# A minibinder against a DUF4426 domain

The target was a DUF4426 domain-containing protein from Cellvibrionaceae.

Target sequence: MNLRHFPRLACVILLLSSSLAWAQKEIPSARELDESERSKTFGSYTVHFSVFNSAFVPPAVAEIYQINRARNQVLVNISVTQSKDGKTSLGLPAKVSGTAKNLIQQMQTLDFQTISEGEATYYIAPLKHTNEEVYNFAIQVIPEQSGTPLEVRFSRKLYVQEAE

Starting binder: QKEKEEELKEAEKRFKARSEKYKDFLKKYKDDGEENLDYSTRKKLAQFQLGFLIEYIQVLEAKEELKEEQ

The two are predicted to dock like this:
């Protein structure tokens, strides 16, 4: 009897049509991933980082981006925005690299892929983990416009999504 | 306190901007079945959907951070 189910209907609603109702009802909670700072500012640039379960990605999207949807896999998301003259951009093109190291010093290189539609750019990388595993992330972001490396470090405790 | 409120407002602005682009994209294809779109269009749709999800998650995280400080 498997109640884990398919990825929650919130993702399905996103695939079917435009609807703000998705944002209010069926969107999976991100609070299980929110244990530390979520951004860091470097002058006019802000690096945003978040970690969420890969099963939140709609199946059709995951197929296109070859994302393995799994209870024990998260996506590390990085984007960089710039605030100038009271205006803040969406995610900007950048070179993004990084590592994730658990408490017993096992290190994984994060394999970031680019998600861009021309006006906003995001970077995501998969990370497999075990339940309640703590990872220390070291990320470098080099915005294309500046060429200046921005270095962020953050920690997350990761949970395997419950199947039942 | 004020910093977390400003972070939430900025996250909401990004989410709104991204949502508007997603809606505009969907309007182009509202009479088509999404399963009938060619691969290049489906890939662009997937890019919008993933960007929308990412921005929404950032709003939720900012709301939780503000809630914790209250």
């Amino acid at each position: 009897m498997n109640l884990r189910h398919f990825p929650r209907l919130a993702c399905v609603i996103l695939l079917l049509s435009s609807s703000l109702a998705w944002a209010q009802k069926e969107i999976p909670s991100a609070r299980e991933l929110d244990e530390s700072e979520r951004s860091k500012t470097f002058g006019s640039y802000t690096v945003h980082f978040s970690v969420f379960n890969s099963a939140f990605v709609p199946p059709a999207v995951a197929e296109i981006y070859q994302i393995n949807r799994a209870r024990n896999q998260v996506l590390v998301n990085i984007s960089v925005t710039q605030s100038k003259d009271g205006k803040t951009s969406l995610g900007l093109p950048a070179k993004v690299s990084g590592t994730a190291k658990n408490l017993i010093q096992q290190m994984q290189t994060l394999d970031f892929q680019t998600i861009s539609e021309g006006e906003a750019t995001y970077y995501i990388a998969p990370l497999k983990h075990t339940n309640e595993e703590v990872y220390n992330f070291a990320i470098q972001v080099i915005p294309e416009q500046s060429g200046t490396p921005l270095e962020v470090r953050f920690s997350r405790k990761l949970y395997v999504q419950e199947a039942e | 306190q004020k910093e977390k409120e400003e972070e939430l407002k900025e996250a909401e602005k990004r989410f709104k901007a991204r949502s508007e682009k997603y809606k505009d994209f969907l309007k182009k294809y509202k009479d088509d079945g999404e399963e009938n779109l060619d691969y290049s269009t489906r890939k662009k749709l997937a890019q919008f959907q993933l960007g929308f999800l990412i921005e929404y998650i950032q709003v939720l995280e900012a709301k939780e951070e503000l809630k914790e400080e209250q």

All structures here were computer models of target and binder together, and every binding outcome was predicted from them, not measured.

## Helix 2 and the target's strands

The first candidate carried I54V/I57V/E61S in binder helix 2. Ile54 had rested on target Phe52, Asn77, Tyr122 and Ile124, Ile57 had met target Phe52, and Glu61 had grazed the area around target Arg38. With these changes, predicted affinity fell sharply, so the starting design remained the reference, the best so far. The binder shifted, and its Val54 no longer reached target Ile124. Poorer filling of this largely hydrophobic patch may have contributed.

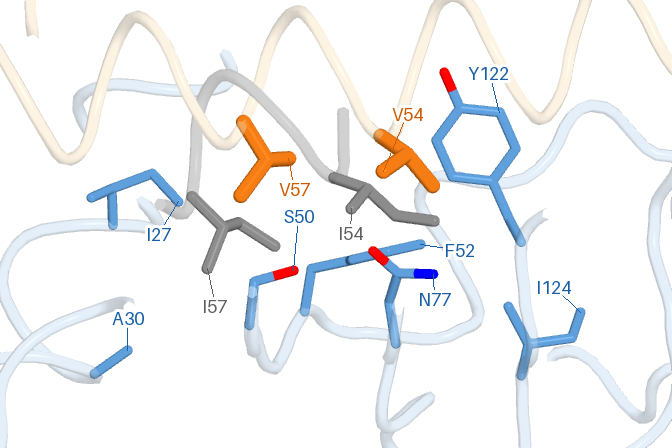
I54V and I57V near target Phe52, Tyr122 and Ile124, with old side chains gray, new ones orange and target residues blue. In every panel, a dashed line is a polar contact in that particular model; a bond that most other predictions lack is treated as absent in the text.

Next came K21R/Y39L/L50I. Binder Lys21 had paired with target Glu119, Tyr39 had brushed target Ile64, and Leu50 had lain against target Val57, Val61 and Ile115. Against the reference, this candidate ranked lower for predicted binding. Binder Arg21 bridged to target Glu117 and Glu119, but Leu39 made no lasting contact, and Ile50 traded target Val57 for Tyr65. Isoleucine branches nearer the backbone than leucine and possibly fitted less well.

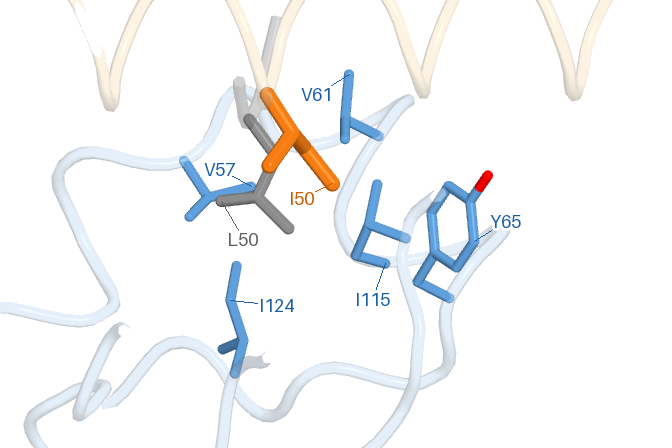
L50I among target Val57, Val61, Tyr65 and Ile115.

In A17V/E34T/I57V, binder Ala17 and Glu34 had only skimmed target Leu90 and Ser17, respectively, while Ile57 had touched target Phe52. The models showed parity in affinity with the reference, which was kept. In a shifted pose, binder Val17 met target Leu90 and Val57 retained target Phe52. I57V alone therefore seemed unlikely to explain the first candidate's loss.

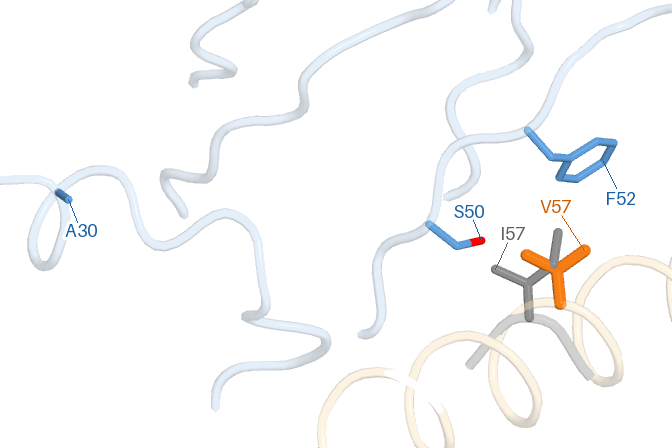
I57V beside target Ala30, Ser50 and Phe52.

## The binder's aromatic side chains

F52A removed a ring from binder helix 2 that had made no stable contact with the target. This candidate was predicted to bind more tightly and became the reference. Ala52 made no stable contact either, so its contacts did not explain the gain. The pose moved, perhaps because the bulky ring had obstructed a better fit.

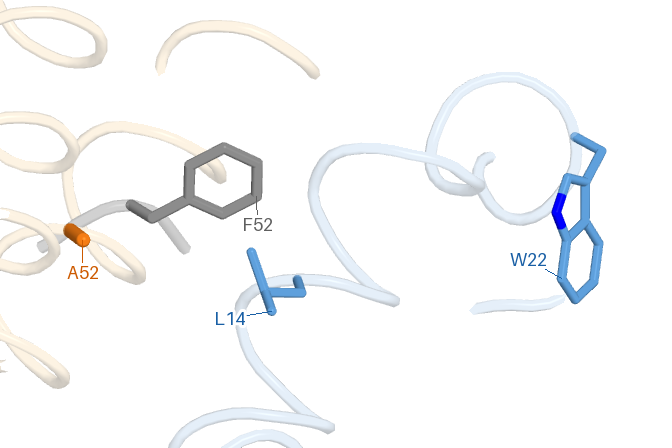
F52A with target Leu14 and Trp22.

Y29K/Y56V/L60T followed. Binder Tyr56 had leaned on target Leu20 and hydrogen-bonded to its backbone, while Tyr29 and Leu60 had made only glancing contacts. The complex was predicted to form far less readily. The new side chains scarcely reached the target, and as the binder moved, its Lys21 lost the salt bridge to target Glu119. Valine and threonine suit helices poorly, so together they may have unsettled helix 2.

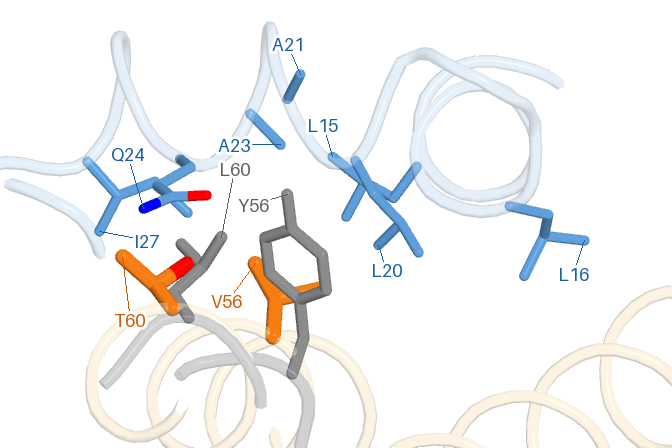
Y56V and L60T near target Leu15, Leu20 and Gln24.

Y56L replaced the same binder tyrosine, with its contacts to target Leu20, on its own. Predicted binding paralleled the reference, which stayed. The pose shifted and Leu56 had no consistent partner, suggesting that the tyrosine's contacts were dispensable at this stage.

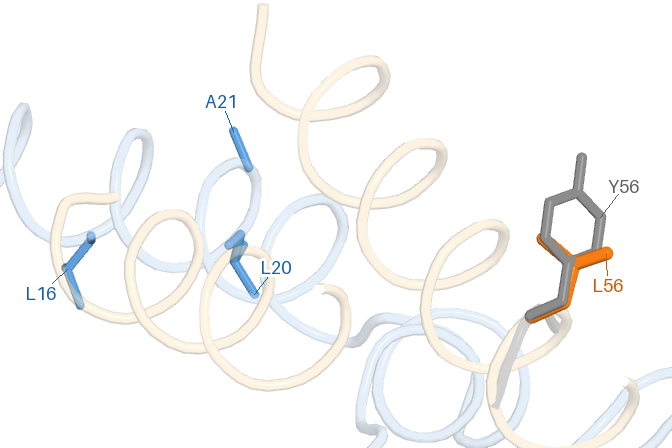
Y56L near target Leu16, Leu20 and Ala21.

## The target's Val61–Tyr65 helix and Glu117 loop

In A46I/L60M/E61S, binder Ala46 had nestled against target Val61, Ile64 and Tyr65, Leu60 had grazed target Leu20, and Glu61 had formed a salt bridge with target Arg31. With these changes, computed affinity dropped steeply. The models gave no reliable placement of the binder. Crowding at position 46 was plausible, but so was the loss of the acid at 61, shared with the first candidate.

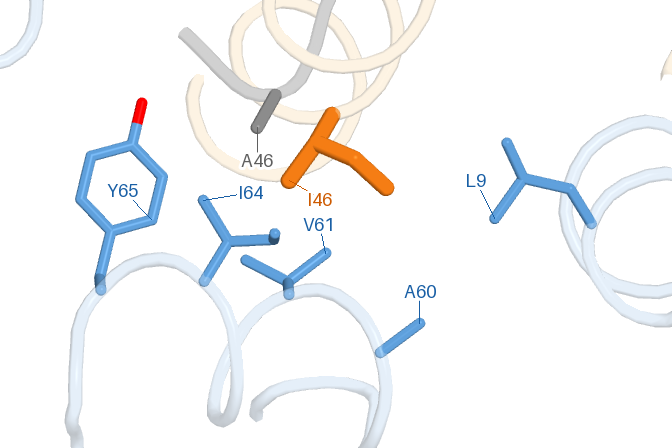
A46I beside target Val61, Ile64 and Tyr65.

Y39W/G51M/L53K came next. Binder Tyr39 and Gly51 had lightly touched target Ile64 and Tyr122, respectively, and Leu53 had contacted target Leu16 and Val57. The candidate ranked far below the reference in predicted binding. Yet binder Trp39 met target Ile64, Met51 spread over target Ile115 to Glu117 and Tyr122, and Lys53 hydrogen-bonded to the backbone of target Phe56. Bulk at 51 may have forced the accompanying shift, or the lysine's charge may have been costly in nonpolar surroundings.

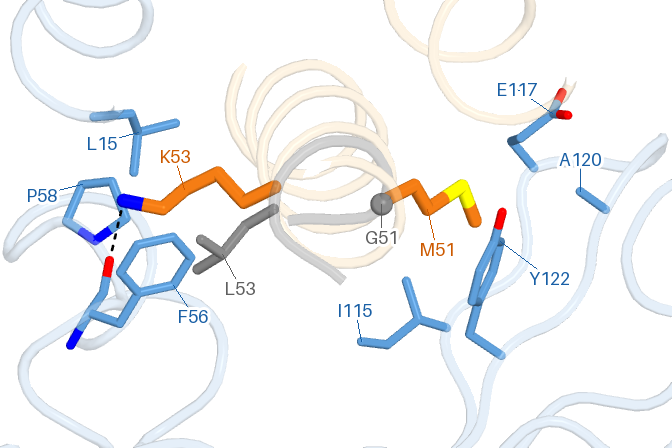
L53K and G51M with target Phe56, Pro58, Ile115 and Tyr122.

R18L altered a helix 1 arginine of the binder that had touched target Leu90 and Ala120 and formed a salt bridge with target Glu117. Predicted affinity was level with the reference, so the change was dropped. Leu18 hardly reached the target, and binder Gln47 lost its hydrogen bonds, although small contacts appeared elsewhere. The salt bridge apparently added little, as is common for pairs exposed to water.

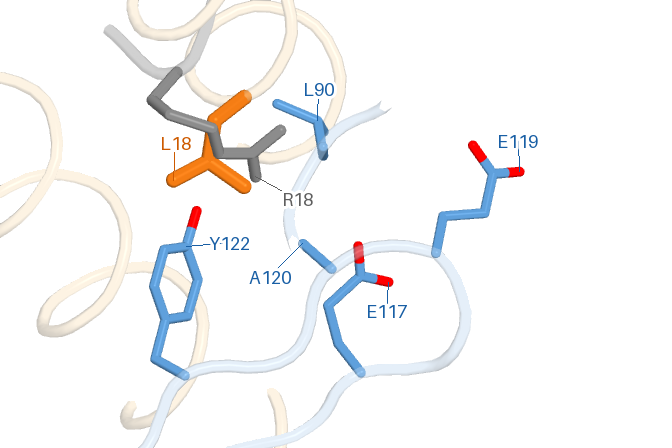
R18L near target Leu90, Glu117, Ala120 and Tyr122.

A46Q/Q47R/Q49V again involved binder Ala46 at the target's helix. Binder Gln47 had hydrogen-bonded to target Tyr65 and the Ser116 backbone, and Gln49 had contacted target Val61 and the Leu9 backbone. This candidate was predicted to bind much less tightly, and no dependable complex emerged. Longer side chains at 46 and 47 may not have fitted this close approach.

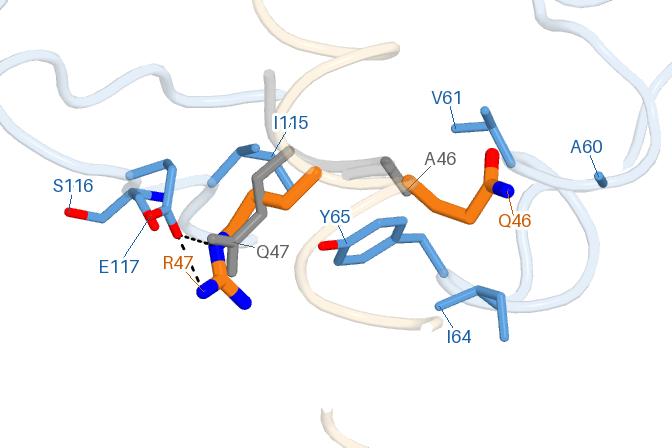
Q47R and A46Q with target Val61, Ile64, Tyr65 and Ser116.

Y22D/A46G/E65M took the methyl group of binder Ala46 away from the same helix. Binder Tyr22 had touched target Leu9 and Ile13, and Glu65 had paired with target Arg38. The complex was expected to form far less readily, and its arrangement was again uncertain. Glycine offers less packing and helix support than alanine, but losing the ring or the acid could also have mattered.

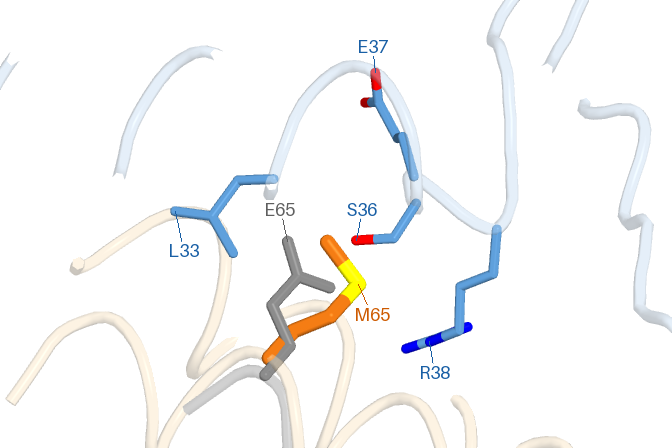
E65M near target Glu37 and Arg38.

## Around the target's Trp22, Phe52 and Tyr122

In F48L/Q49E/E61D, binder Phe48 had rested on target Glu117, Gln49 had met target Leu9 and Val61, and Glu61 had paired with target Arg31. Its predicted binding outperformed the reference, which it replaced. Binder Leu48 kept the old partner, Asp61 turned to target Arg38, and Glu49 hydrogen-bonded to target Trp22 while lying against Pro58 and Val61. In the shifted pose, binder Phe15 and Ala52 also met that tryptophan. Enclosing its ring while accepting a hydrogen bond from it probably helped, though no change was isolated.

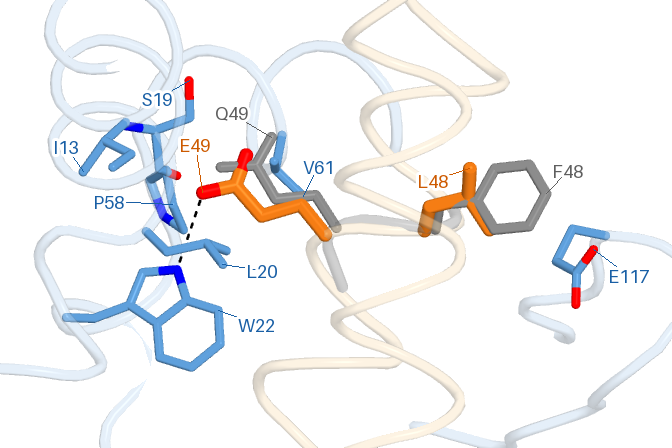
Q49E and F48L with target Trp22, Pro58, Val61 and Glu117.

Q1N/E34Y/I57V changed two binder loop residues with no lasting target contacts, along with Ile57, which now touched target Ile27 and Phe52. Predicted affinity rose, and this candidate became the reference. Binder Asn1 stayed free, Val57 kept the same partners, and Tyr34 settled on target Ala60. That added packing was a plausible source of the gain, even though binder Glu65 now approached the like-charged target Glu32.

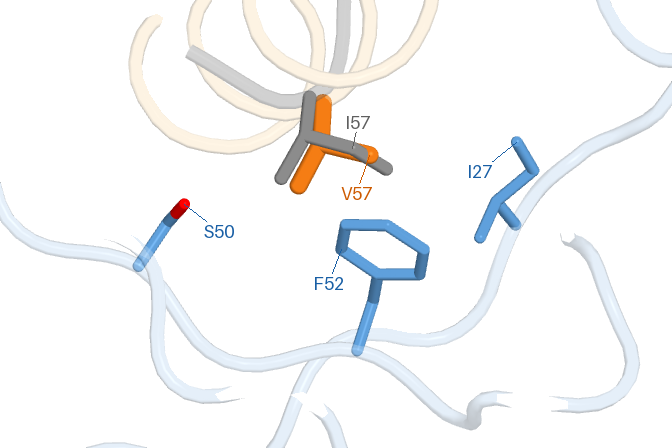
I57V with target Ile27, Ser50 and Phe52.

Y39L/K44E/E55M followed. Binder Tyr39 had lain on target Ile64, Lys44 on target Glu117, and Glu55 had hydrogen-bonded to target Tyr122. The candidate ranked far lower for predicted binding. Binder Leu39 and Glu44 lost their partners, Met55 kept packing without the hydrogen bond, and the salt bridges to target Glu119 broke as the pose moved. The lost hydrogen bond and a new negative charge near an acidic loop were both likely costs.

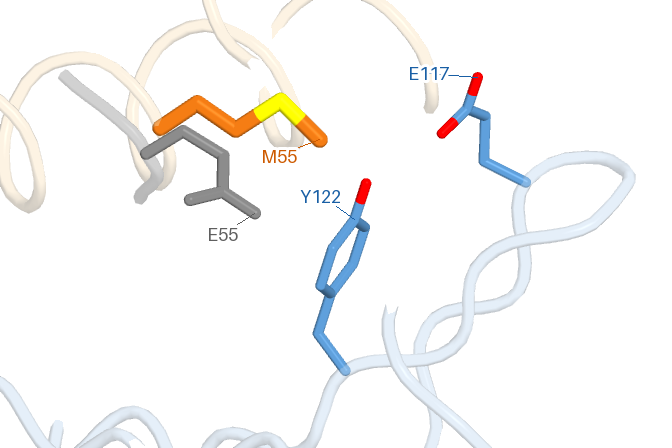
E55M beside target Glu117 and Tyr122.

In F15H/A46L/V57T, binder Phe15 had contacted target Trp22, Ala46 the target's Val61, Ile64 and Tyr65, and Val57 the target's Ile27 and Phe52. The models showed a large loss in affinity. Binder His15 made no lasting contact, Leu46 exchanged target Tyr65 for Ala60, and Thr57 left target Ile27 while hydrogen-bonding to Ser50. The leucine may have displaced helix 2, with the polar replacements giving up further hydrophobic contact.

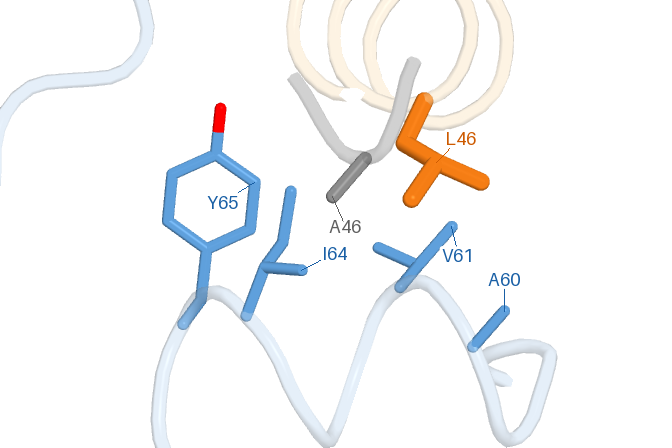
A46L with target Ala60, Val61, Ile64 and Tyr65.

R14N/K23Y/L53V replaced binder Arg14, which had touched target Leu90, Lys23, which had touched target Leu16, and Leu53, which had sat among target Trp22, Phe52 and Val57. It was predicted to bind less tightly than the reference. The pose shifted, binder Asn14 and Tyr23 found no regular partners, and Val53 met only target Phe56. The shorter valine probably filled this hydrophobic site less well.

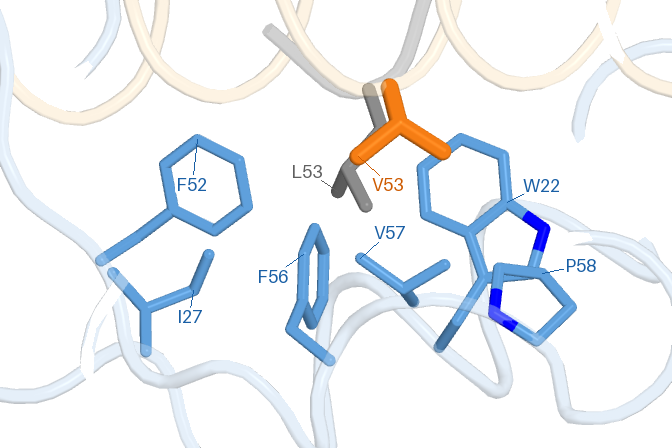
L53V among target Trp22, Phe52, Phe56 and Val57.

L26F/K43Q/L53V shortened the same leucine in different company. Binder Leu26 had grazed target Ser19, and Lys43 had lain along target Ile64. The complex was predicted to form less readily. Binder Phe26 reached target Leu9 and Ile13, while Gln43 made only faint contact. Binder Val53 now touched target Trp22, Phe52, Phe56 and Pro58 but again missed Val57, hinting that leucine's particular reach mattered.

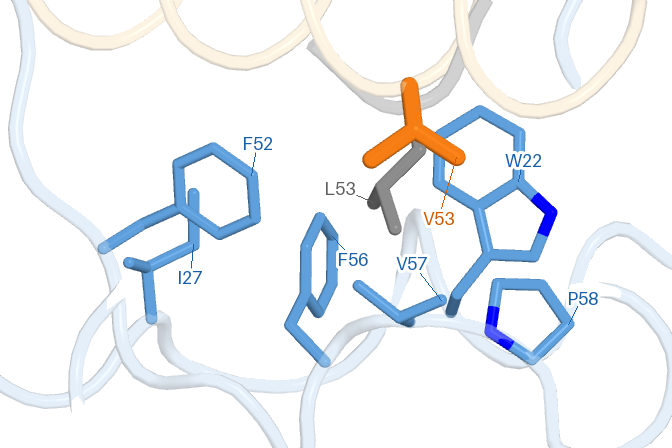
L53V with target Trp22, Phe52, Val57 and Pro58.

E49L/E55I/E68H removed the hydrogen bonds from binder Glu49 to target Trp22 and from Glu55 to target Tyr122; binder Glu68 had no regular partner. Predicted binding fell far short of the reference. In a shifted pose, binder Leu49 met target Ile13 and Val61 but not Trp22, Ile55 only brushed target Tyr122, and the bridges to target Glu119 vanished. Nonpolar side chains cannot accept hydrogen bonds from these rings, which likely contributed.

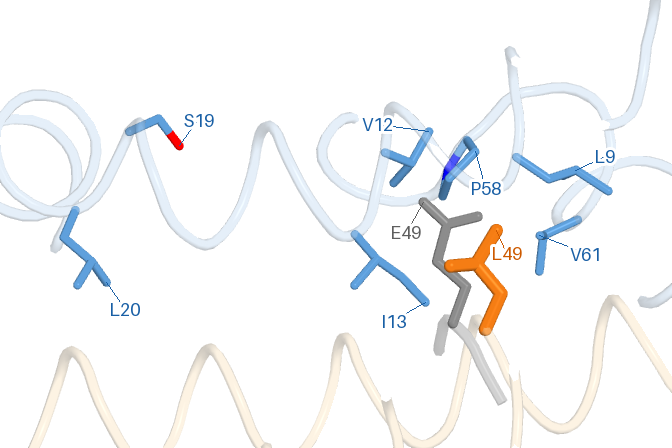
E49L near target Ile13, Leu20, Pro58 and Val61.

## Helix 1 and the target's Glu119

R18M/K21L/K28M removed positive charges from binder helix 1. Arg18 and Lys21 had both paired with target Glu119, whereas Lys28 had no lasting contact. Predicted affinity held steady, and the reference was retained. Binder Met18 lay on target Ala120 and Tyr122, and Leu21 on target Glu119. Packing apparently compensated for the salt bridges, so their loss alone was unlikely to explain the earlier declines.

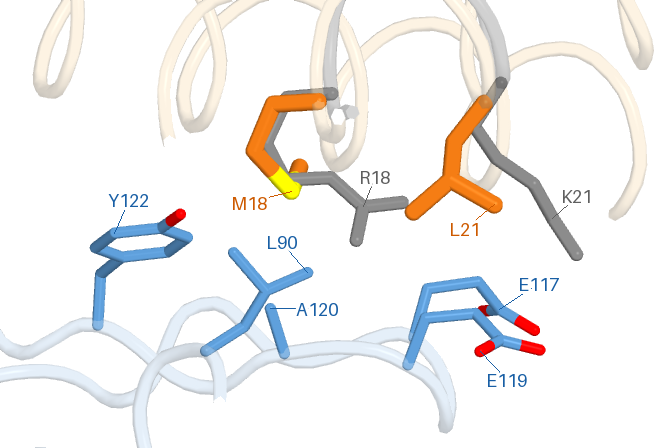
R18M and K21L with target Glu119, Ala120 and Tyr122.

## What the target wants from a binder

The best design combined F52A, F48L/Q49E/E61D and Q1N/E34Y/I57V. It was predicted to bind far better than the starting design, with a confidently modelled interface.

Final binder: NKEKEEELKEAEKRFKARSEKYKDFLKKYKDDGYENLDYSTRKKLAQLELGALIEYVQVLDAKEELKEEQ

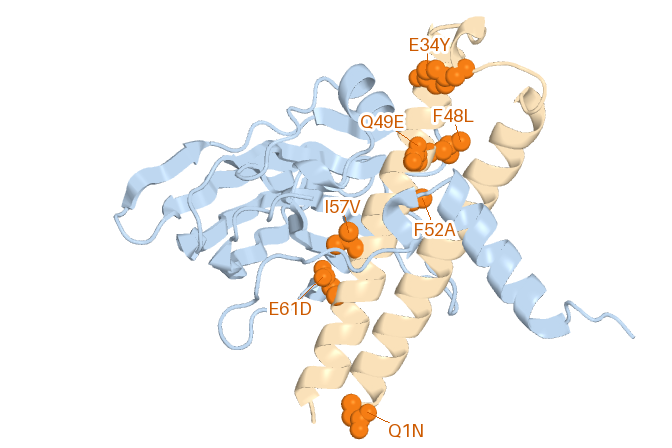
The whole final complex, with the target pale blue, the binder pale orange and side chains that differ from the start as orange spheres.

The predictions favored an interface carried by binder helix 2, although most positions were judged only through combined changes. They favored alanine at 46 against target Val61, Ile64 and Tyr65, leucines at 50 and 53, isoleucine at 54, and valine or isoleucine at 57 for the target's hydrophobic surface. Alanine in place of phenylalanine at 52 was the one gain traced to a single change.

Around this core, the models favored binder glutamates at 49 and 55 to accept hydrogen bonds from target Trp22 and Tyr122, and acids at 61 and 65 near target Arg38. The best design also placed its Tyr34 on target Ala60 and Tyr39 on target Ile64. Positive charges at binder positions 18 and 21 appeared optional.

The predictions argued against replacing binder Ala46 with anything larger or with glycine, adding bulk at 51, shortening or charging Leu53, and making 49 or 55 nonpolar. Extra contacts did not ensure tighter predicted binding when they came with a disturbed fit of helix 2.